User: The target is a Nocardioides protein containing an RNA polymerase sigma-70 region 2 domain: MSTVDASRGAKPDADLLLCLAETAPGPDRVRLERQVVRLHKMMARDIARCYVPLGVEQGRATRLALAALLRAVRTYDHSIRLDFERYATSLIQLELSRSLQSR

The starting antibody Fv is: VH: EVQLVESGGGLVQPGGSLRLSCAASGFSVSLFWMHWVRQAPGKGLEWVASISTKEDSISYADSVKGRFTISADTSKNTAYLQMNSLRAEDTAVYYCARSVMLIDNDDYSLIFDYWGQGTLVTVSS VL: DIQMTQSPSSLSASVGDRVTITCRASQSISDISLAWYQQKPGKAPKLLIYSTAILLSGVPSRFSGSRSGTDFTLTISSLQPEDFATYYCQQSRGPSSWTFGQGTKVELK

This is the structural model for those sequences.
């Protein structure tokens, strides 16, 4: 995960980008939020893959994880003591957990 | 495929030290809780220690607090158990396990879905 | 810490028998906090059931889990030769203290 793409600087880049997005005009905010999603898509897929053996269909697991990642980007608040990756991981895990319990 | 391979077990005298390694493949240890669980000969399973580097969290069973240290090196995708001041009752097969987190309201649980095959630690004179 | 008391400690059964194993938690836990594992001699434990009643993919449907209050039950509806093993329940609620029951050995009669 992080060992493959050191050029991205995932943690500092996400916090900075979302800070900039908070004050940006609408189109710029959308663009910045999409960039944060792109930077974390592989993380979301890696987490989703771990729930497939528990019984979530792989395409659905990926779809739920990516939807939760988008929700994390839209709801992240810099006053939260968690960094973005920890926050996003929690939301992704919650959504995948709910999928398993509704079976 | 997810694999966990433990190593570092062996025979050690009381008061001695060993370091166990758990090399993981097929997933990143940085995203999940990692665990050590031991089983003395002919006995049941006993949880020993757990770590999440993502959440900066470490937990130990009371029986090993102050003597054992769990750690992870995410660049090597490996978890470790440093065992100091070993006692005869620490003799066991030590399993490494990964867990998947399930969340319900404000509760969470860790489901140990993959286990290594274990490494034997024998503490005797 | 939450204590898990498992009974019986061992049992003898024949192929085709219905087998019931009980695990009692010392306090109430949520459904997501209870898992069951199978362990054969010389092998690592293998997850069978999580969240009290949900079978892991690939686990035969003869296995089932249920609860009544703080009593959790693993049932094998018709015992097969490969089911002779030791079974453990686990309370897996965070943070800390992921406690196992002491195990139930299921032996051929």
């Amino acid at each position: 995960m992080s060992t493959v793409d050191a050029s991205r600087g995932a943690k500092p880049d996400a916090d900075l980008l979302l800070c900039l997005a908070e004050t940006a005009p609408g189109p710029d905010r959308v663009r910045l939020e999409r960039q944060v999603v792109r930077l974390h898509k592989m993380m979301a897929r890696d987490i989703a893959r771990c729930y497939v053996p528990l019984g979530v269909e792989q395409g659905r697991a990926t779809r739920l994880a990516l939807a939760a990642l988008l929700r994390a980007v839209r709801t992240y608040d810099h006053s939260i003591r968690l960094d973005f990756e920890r926050y996003a991981t929690s939301l992704i895990q919650l959504e995948l957990s709910r999928s398993l319990q509704s079976r | 495929e997810v694999q966990l391979v433990e190593s570092g077990g062996g025979l050690v005298q009381p008061g001695g030290s060993l370091r166990l390694s758990c090399a993981a493949s097929g997933f990143s240890v940085s995203l999940f809780w990692m665990h050590w669980v031991r089983q003395a000969p002919g006995k049941g399973l006993e949880w020993v220690a757990s770590i999440s580097t993502k959440e900066d969290s470490i937990s130990y069973a009371d029986s090993v607090k102050g003597r054992f240290t769990i750690s992870a090196d995410t660049s090597k995708n490996t978890a470790y158990l440093q065992m100091n001041s070993l006692r005869a009752e620490d003799t066991a097969v030590y399993y490494c396990a990964r867990s998947v987190m399930l969340i319900d309201n404000d509760d969470y649980s860790l489901i140990f879905d993959y286990w290594g095959q274990g490494t034997l630690v024998t503490v005797s004179s | 810490d939450i204590q898990m008391t498992q009974s019986p400690s061992s049992l003898s059964a024949s192929v085709g028998d219905r087998v019931t194993i009980t695990c009692r938690a010392s306090q109430s836990i949520s459904d997501i906090s209870l898992a069951w594992y199978q362990q054969k001699p010389g092998k690592a434990p293998k997850l069978l059931i999580y969240s009290t009643a949900i079978l892991l993919s690939g686990v035969p449907s003869r296995f089932s889990g249920s609860r009544s209050g703080t009593d959790f039950t693993l049932t094998i509806s018709s015992l097969q030769p490969e089911d002779f093993a030791t079974y453990y329940c686990q309370q897996s609620r965070g943070p800390s203290s992921w406690t196992f029951g002491q195990g139930t050995k299921v032996e051929l009669k």

How does it sit?

Expert: The structures and binding effects here are model predictions, not experimental findings. Numbering runs sequentially along each chain, and residues without a VH or VL label are the target's.

The Fv lies against a helical surface. In CDR-H3, VH V100 through I103 meet Y51, L54, Q93, L94 and S97. VH L31 touches M43, VH F32 and R98 touch C50, and VH K54 and D56 form salt bridges with E85 and R86, respectively. VL I32 reaches Q101, while VL Y50 and L56 rest on L54.

User: What is the verdict on VH L102K?

Expert: Unfavourable; predicted binding goes down. The CDR-H3 leucine packs against S97, whereas the lysine design has no reliable pose. A charge may be poorly tolerated here.

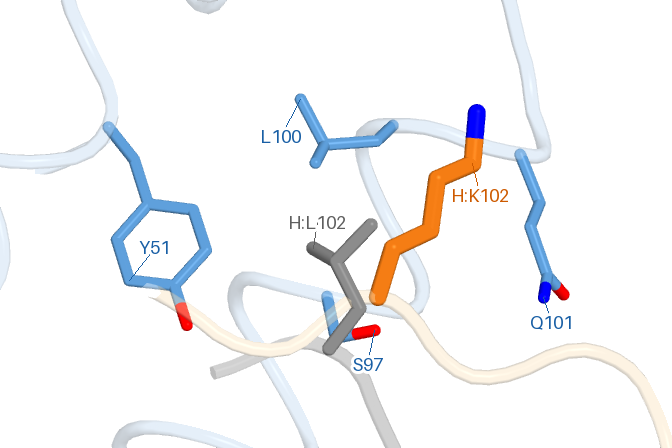
VH L102K near target Y51, S97, L100 and Q101, with the old side chain gray, the new one orange and target residues blue. These views use one predicted model apiece and draw its polar contacts as dashes; the text counts only contacts that most of the models share.

User: Is VH L102R with VL Y50G an improvement on the parent, the best design so far?

Expert: No, a predicted step backward, again with an uncertain pose. Arginine puts a charge where leucine meets S97. Glycine removes a framework tyrosine that packs on L54 and L100 and hydrogen-bonds to the L54 backbone. Either could be responsible.

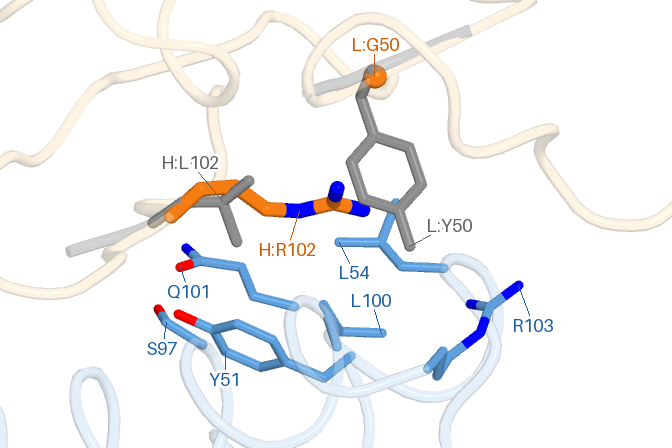
VH L102R and VL Y50G laid onto the parent's pose, near target Y51, L54, S97 and L100.

User: Does VH L31R with VH L102Y bring stronger binding?

Expert: No, modelled binding weakens. The leucines contact M43 and S97, but their replacements cannot be placed with confidence. Both are larger and more polar, and their effects can't be separated.

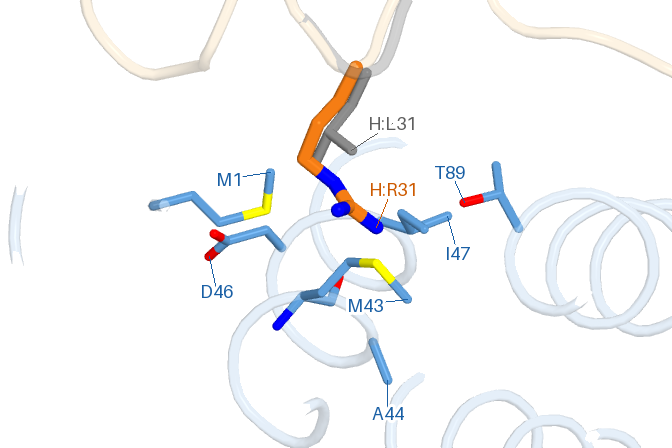
VH L31R laid onto the parent's pose, near target M43, D46 and I47.

User: What is your estimate for VH K54L with VL L56Y?

Expert: It greatly strengthens binding, by this prediction, and becomes the parent. In CDR-H2, VH L54 gives up lysine's E85 salt bridge and backbone hydrogen bond to R86, and packs against E85, R86 and T89. In CDR-L2, VL Y56 covers P53 as well as L54. VH E55 gains contact with R86, while VH R98 and L102 loosen from C50 and S97.

Leucine may suit the carbon stems of those charged residues, and aromatic rings often sit well on proline, but neither substitution earns the credit alone.

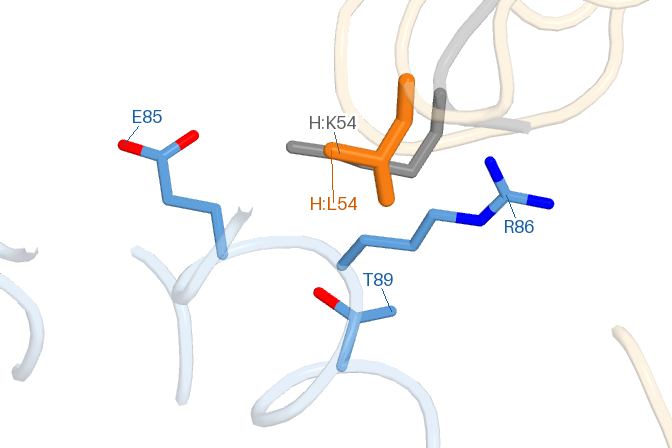
VH K54L beside target E85, R86 and T89.

User: Does VH R98Y sacrifice binding strength?

Expert: No, predicted strength is about preserved. This CDR-H3 arginine only grazes C50. Tyrosine packs against it, and VH F32 picks up I47, but the added contact brings no clear benefit. The parent stays.

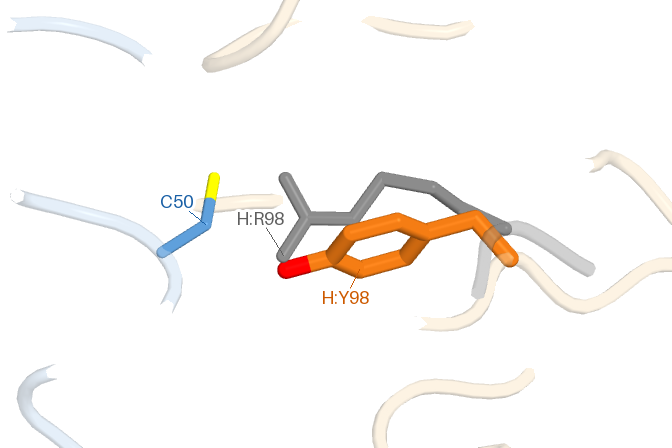
VH R98Y beside target C50.

User: How would you judge VH D113A with VL S57Y?

Expert: Very unfavourable; predicted binding drops sharply, and no dependable pose emerges. In the parent, VH D113 brushes C50, while VL S57 packs on P53 and shares a backbone hydrogen bond with it. The aspartate might support CDR-H3's shape, or tyrosine might crowd P53.

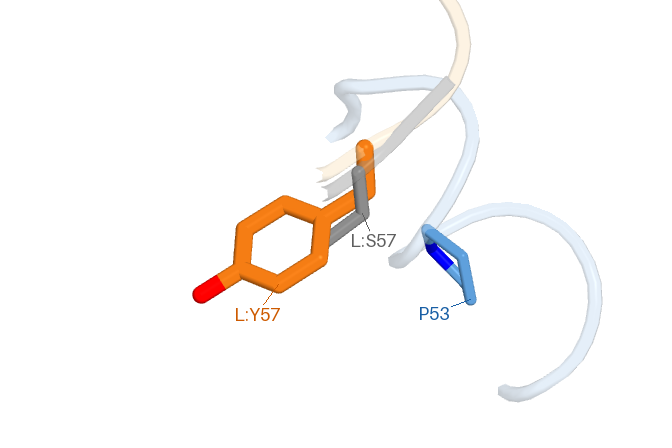
VL S57Y beside target P53.

User: Does VL Y50W improve on the parent?

Expert: No, it is a step backward in the model. Tryptophan packs on L54 and L100 but loses tyrosine's hydrogen bond to the L54 backbone. That suggests the hydroxyl matters more than a larger ring.

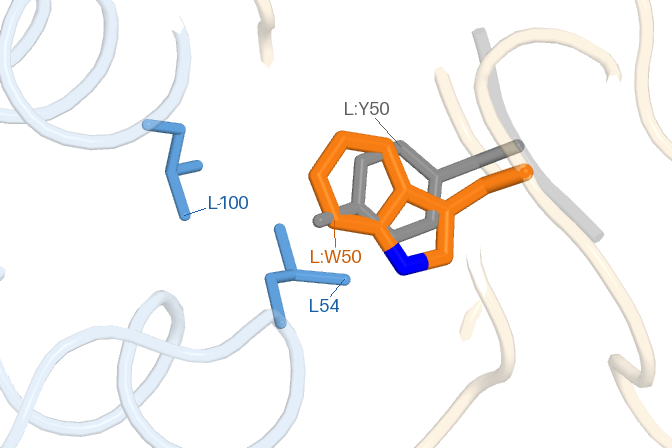
VL Y50W beside target L54 and L100.

User: Does VH L54Y make binding stronger?

Expert: No, predicted binding is far weaker. Leucine fits against E85, R86 and T89, whereas tyrosine leaves the pose unresolved. The rigid ring is probably too bulky for that spot.

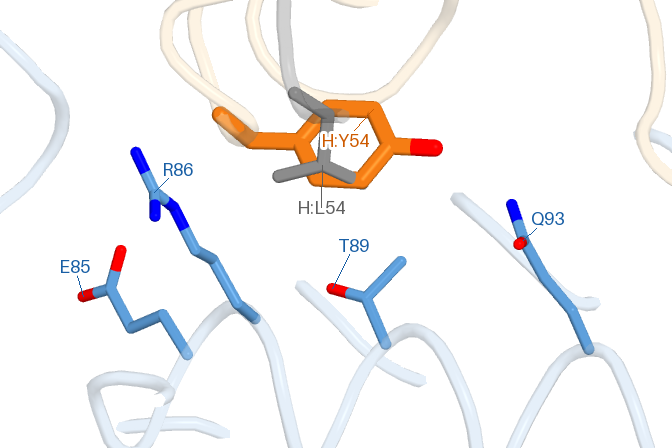
VH L54Y near target E85, R86, T89 and Q93.

User: Does VL I54K strengthen, weaken or preserve binding?

Expert: It strengthens it, by this estimate, and joins the parent. The CDR-L2 isoleucine has no consistent target contact, while lysine hydrogen-bonds to the L100 backbone. Its long, flexible chain plausibly brings the amine to an exposed carbonyl near the helix end.

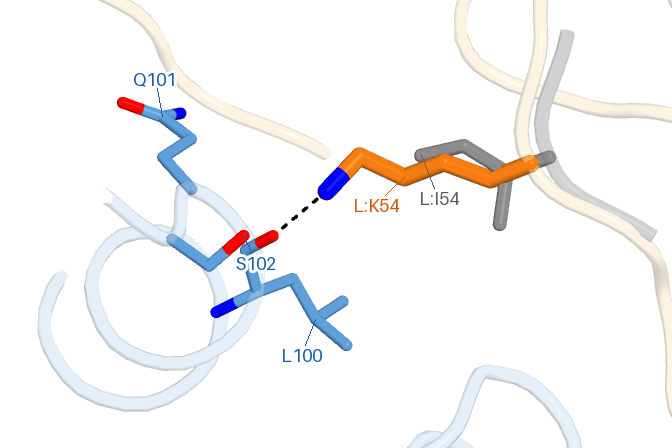
VL I54K near target L100, Q101 and S102.

User: Does VH E55A cost binding strength?

Expert: Yes, predicted strength falls. Glutamate and alanine both make only marginal contact with R86, so the contacts don't explain it. Lost attraction to the arginine is one possibility.

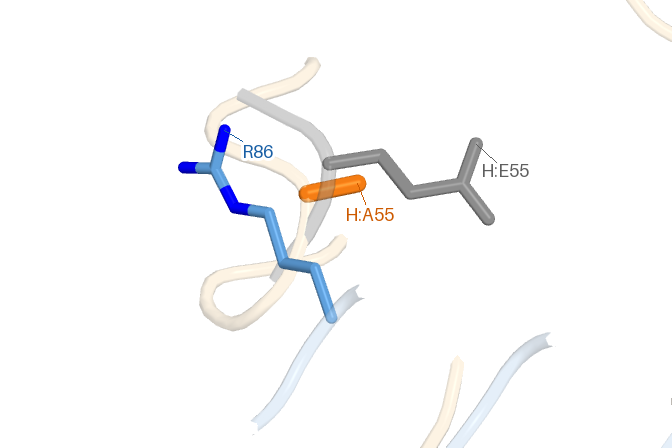
VH E55A beside target R86.

User: What verdict would you give VH E55D with VL Y56L?

Expert: Strongly unfavourable; computed binding goes far down. The shorter aspartate loses the slight touch on R86, and VL L56 keeps P53 but loses L54. VH V100 also leaves C50, and a salt bridge gained between VH D56 and R86 doesn't make up the difference. This fits a role for the VL tyrosine without isolating it.

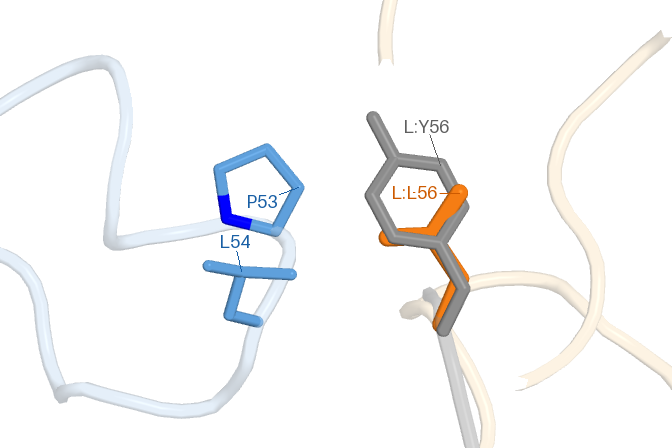
VL Y56L beside target P53 and L54.

User: Is VL S57I an improvement?

Expert: No, it is predicted to be roughly equal, so serine stays. Both residues pack on P53 and keep the backbone hydrogen bond, which needs no particular side chain and may explain the tolerance.

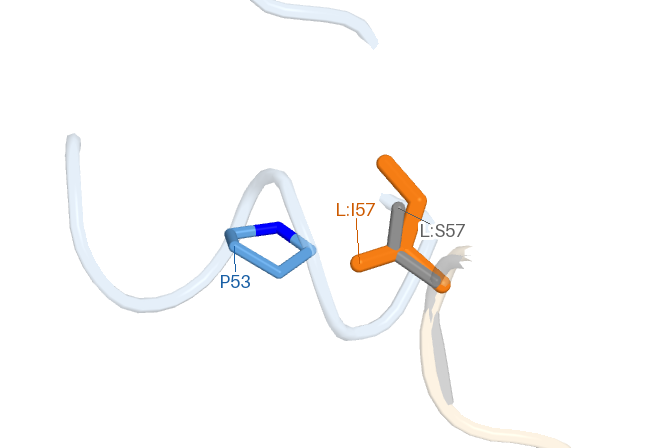
VL S57I beside target P53.

User: Does VH F32Y with VH L54A give stronger binding?

Expert: No, modelled binding weakens greatly. Either ring at VH 32, in CDR-H1, packs on C50. Alanine loses leucine's packing on E85, R86 and T89, although it and VH T53 gain backbone hydrogen bonds to R86. The lost packing is the likelier cause, but the added hydroxyl could contribute.

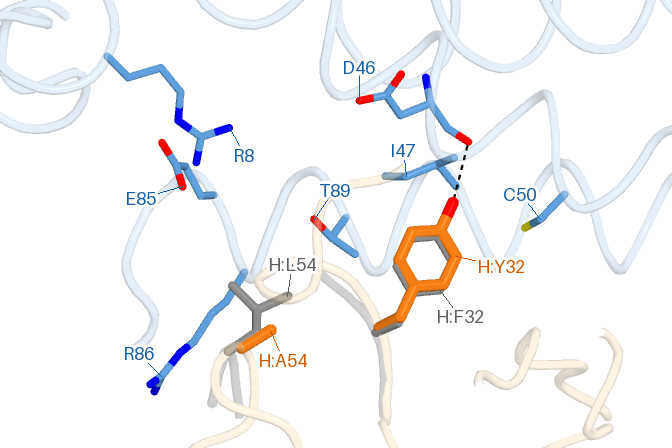
VH L54A and VH F32Y near target I47, C50, E85, R86 and T89.

User: What is your estimate for VH R98Y now that the parent carries VL I54K?

Expert: It weakens predicted binding. This time tyrosine, like arginine, only skims C50, and contact with L54 passes from VH V100 to VH L102. CDR-H3 may be shifting, so a substitution that is neutral in one parent need not be in another.

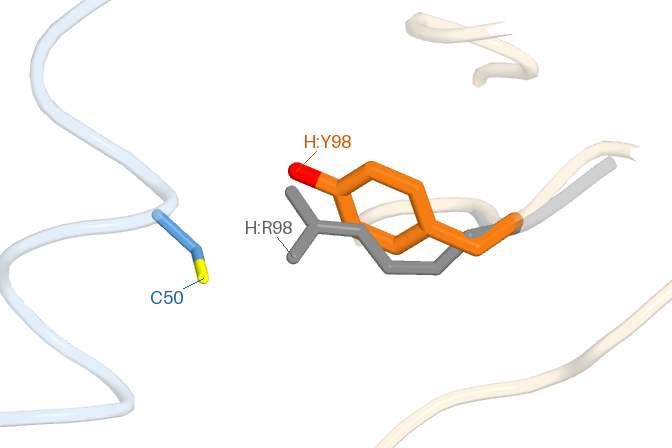
VH R98Y near target C50.

User: Does VH I103L give up binding strength?

Expert: Yes, the model has it weaker. Leucine keeps the packing on Q93 and L94 and the backbone hydrogen bond to S97, but loses the one to Q101. Isoleucine's branching near the backbone may hold the loop in a better position.

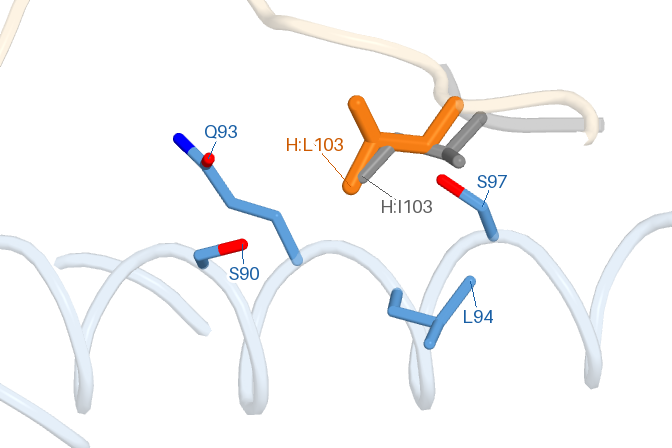
VH I103L near target S90, Q93, L94 and S97.

User: And the verdict on VH M101T?

Expert: Favourable; predicted binding goes up, and the substitution is kept. Both residues pack on Q93 and make a backbone hydrogen bond to Y51, so the contacts offer no explanation. The shorter, branched threonine may steady CDR-H3.

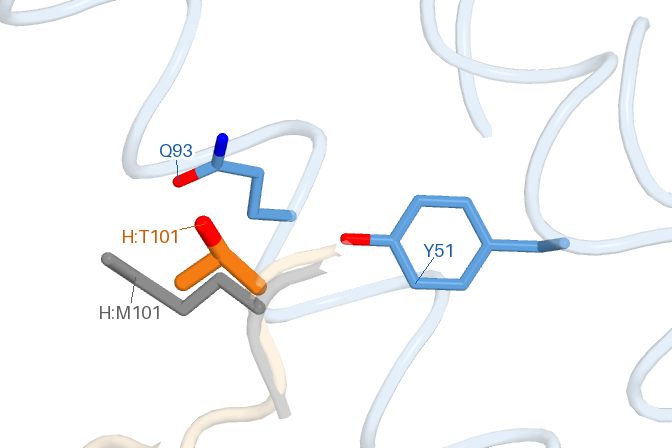
VH M101T beside target Y51 and Q93.

User: Which design is best overall?

Expert: The one carrying VH K54L, VH M101T, VL I54K and VL L56Y. It is predicted to bind far better than the start, with a confidently modelled interface: VH: EVQLVESGGGLVQPGGSLRLSCAASGFSVSLFWMHWVRQAPGKGLEWVASISTLEDSISYADSVKGRFTISADTSKNTAYLQMNSLRAEDTAVYYCARSVTLIDNDDYSLIFDYWGQGTLVTVSS VL: DIQMTQSPSSLSASVGDRVTITCRASQSISDISLAWYQQKPGKAPKLLIYSTAKLYSGVPSRFSGSRSGTDFTLTISSLQPEDFATYYCQQSRGPSSWTFGQGTKVELK

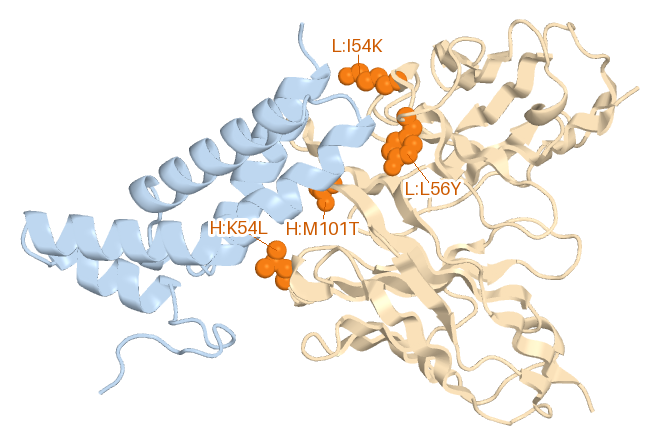
The final complex, with the target pale blue, the binder pale orange and side chains that differ from the start as orange spheres.

User: What does this target want from a binder?

Expert: The predictions favor close packing supported by hydrogen bonds to and from the backbone. Against E85, R86 and T89, they prefer a medium-sized hydrophobic leucine at VH 54, with glutamate beside it at VH 55. In CDR-H3, VH V100 and L102 supply aliphatic packing around Y51, and the branched VH T101 and I103 meet Q93. VH L31 and F32 cover M43 and C50.

Around P53 and L54, they favor tyrosines at VL 50 and 56, with lysine at VL 54 reaching the L100 backbone. VL 57 accepts serine or isoleucine.

They argue against lysine at VH 102, tyrosine at VH 54 or 98, alanine at VH 55, leucine at VH 103 and tryptophan at VL 50. Alanine at VH 54 and leucine at VL 56 are also suspect, though that evidence comes only from paired substitutions.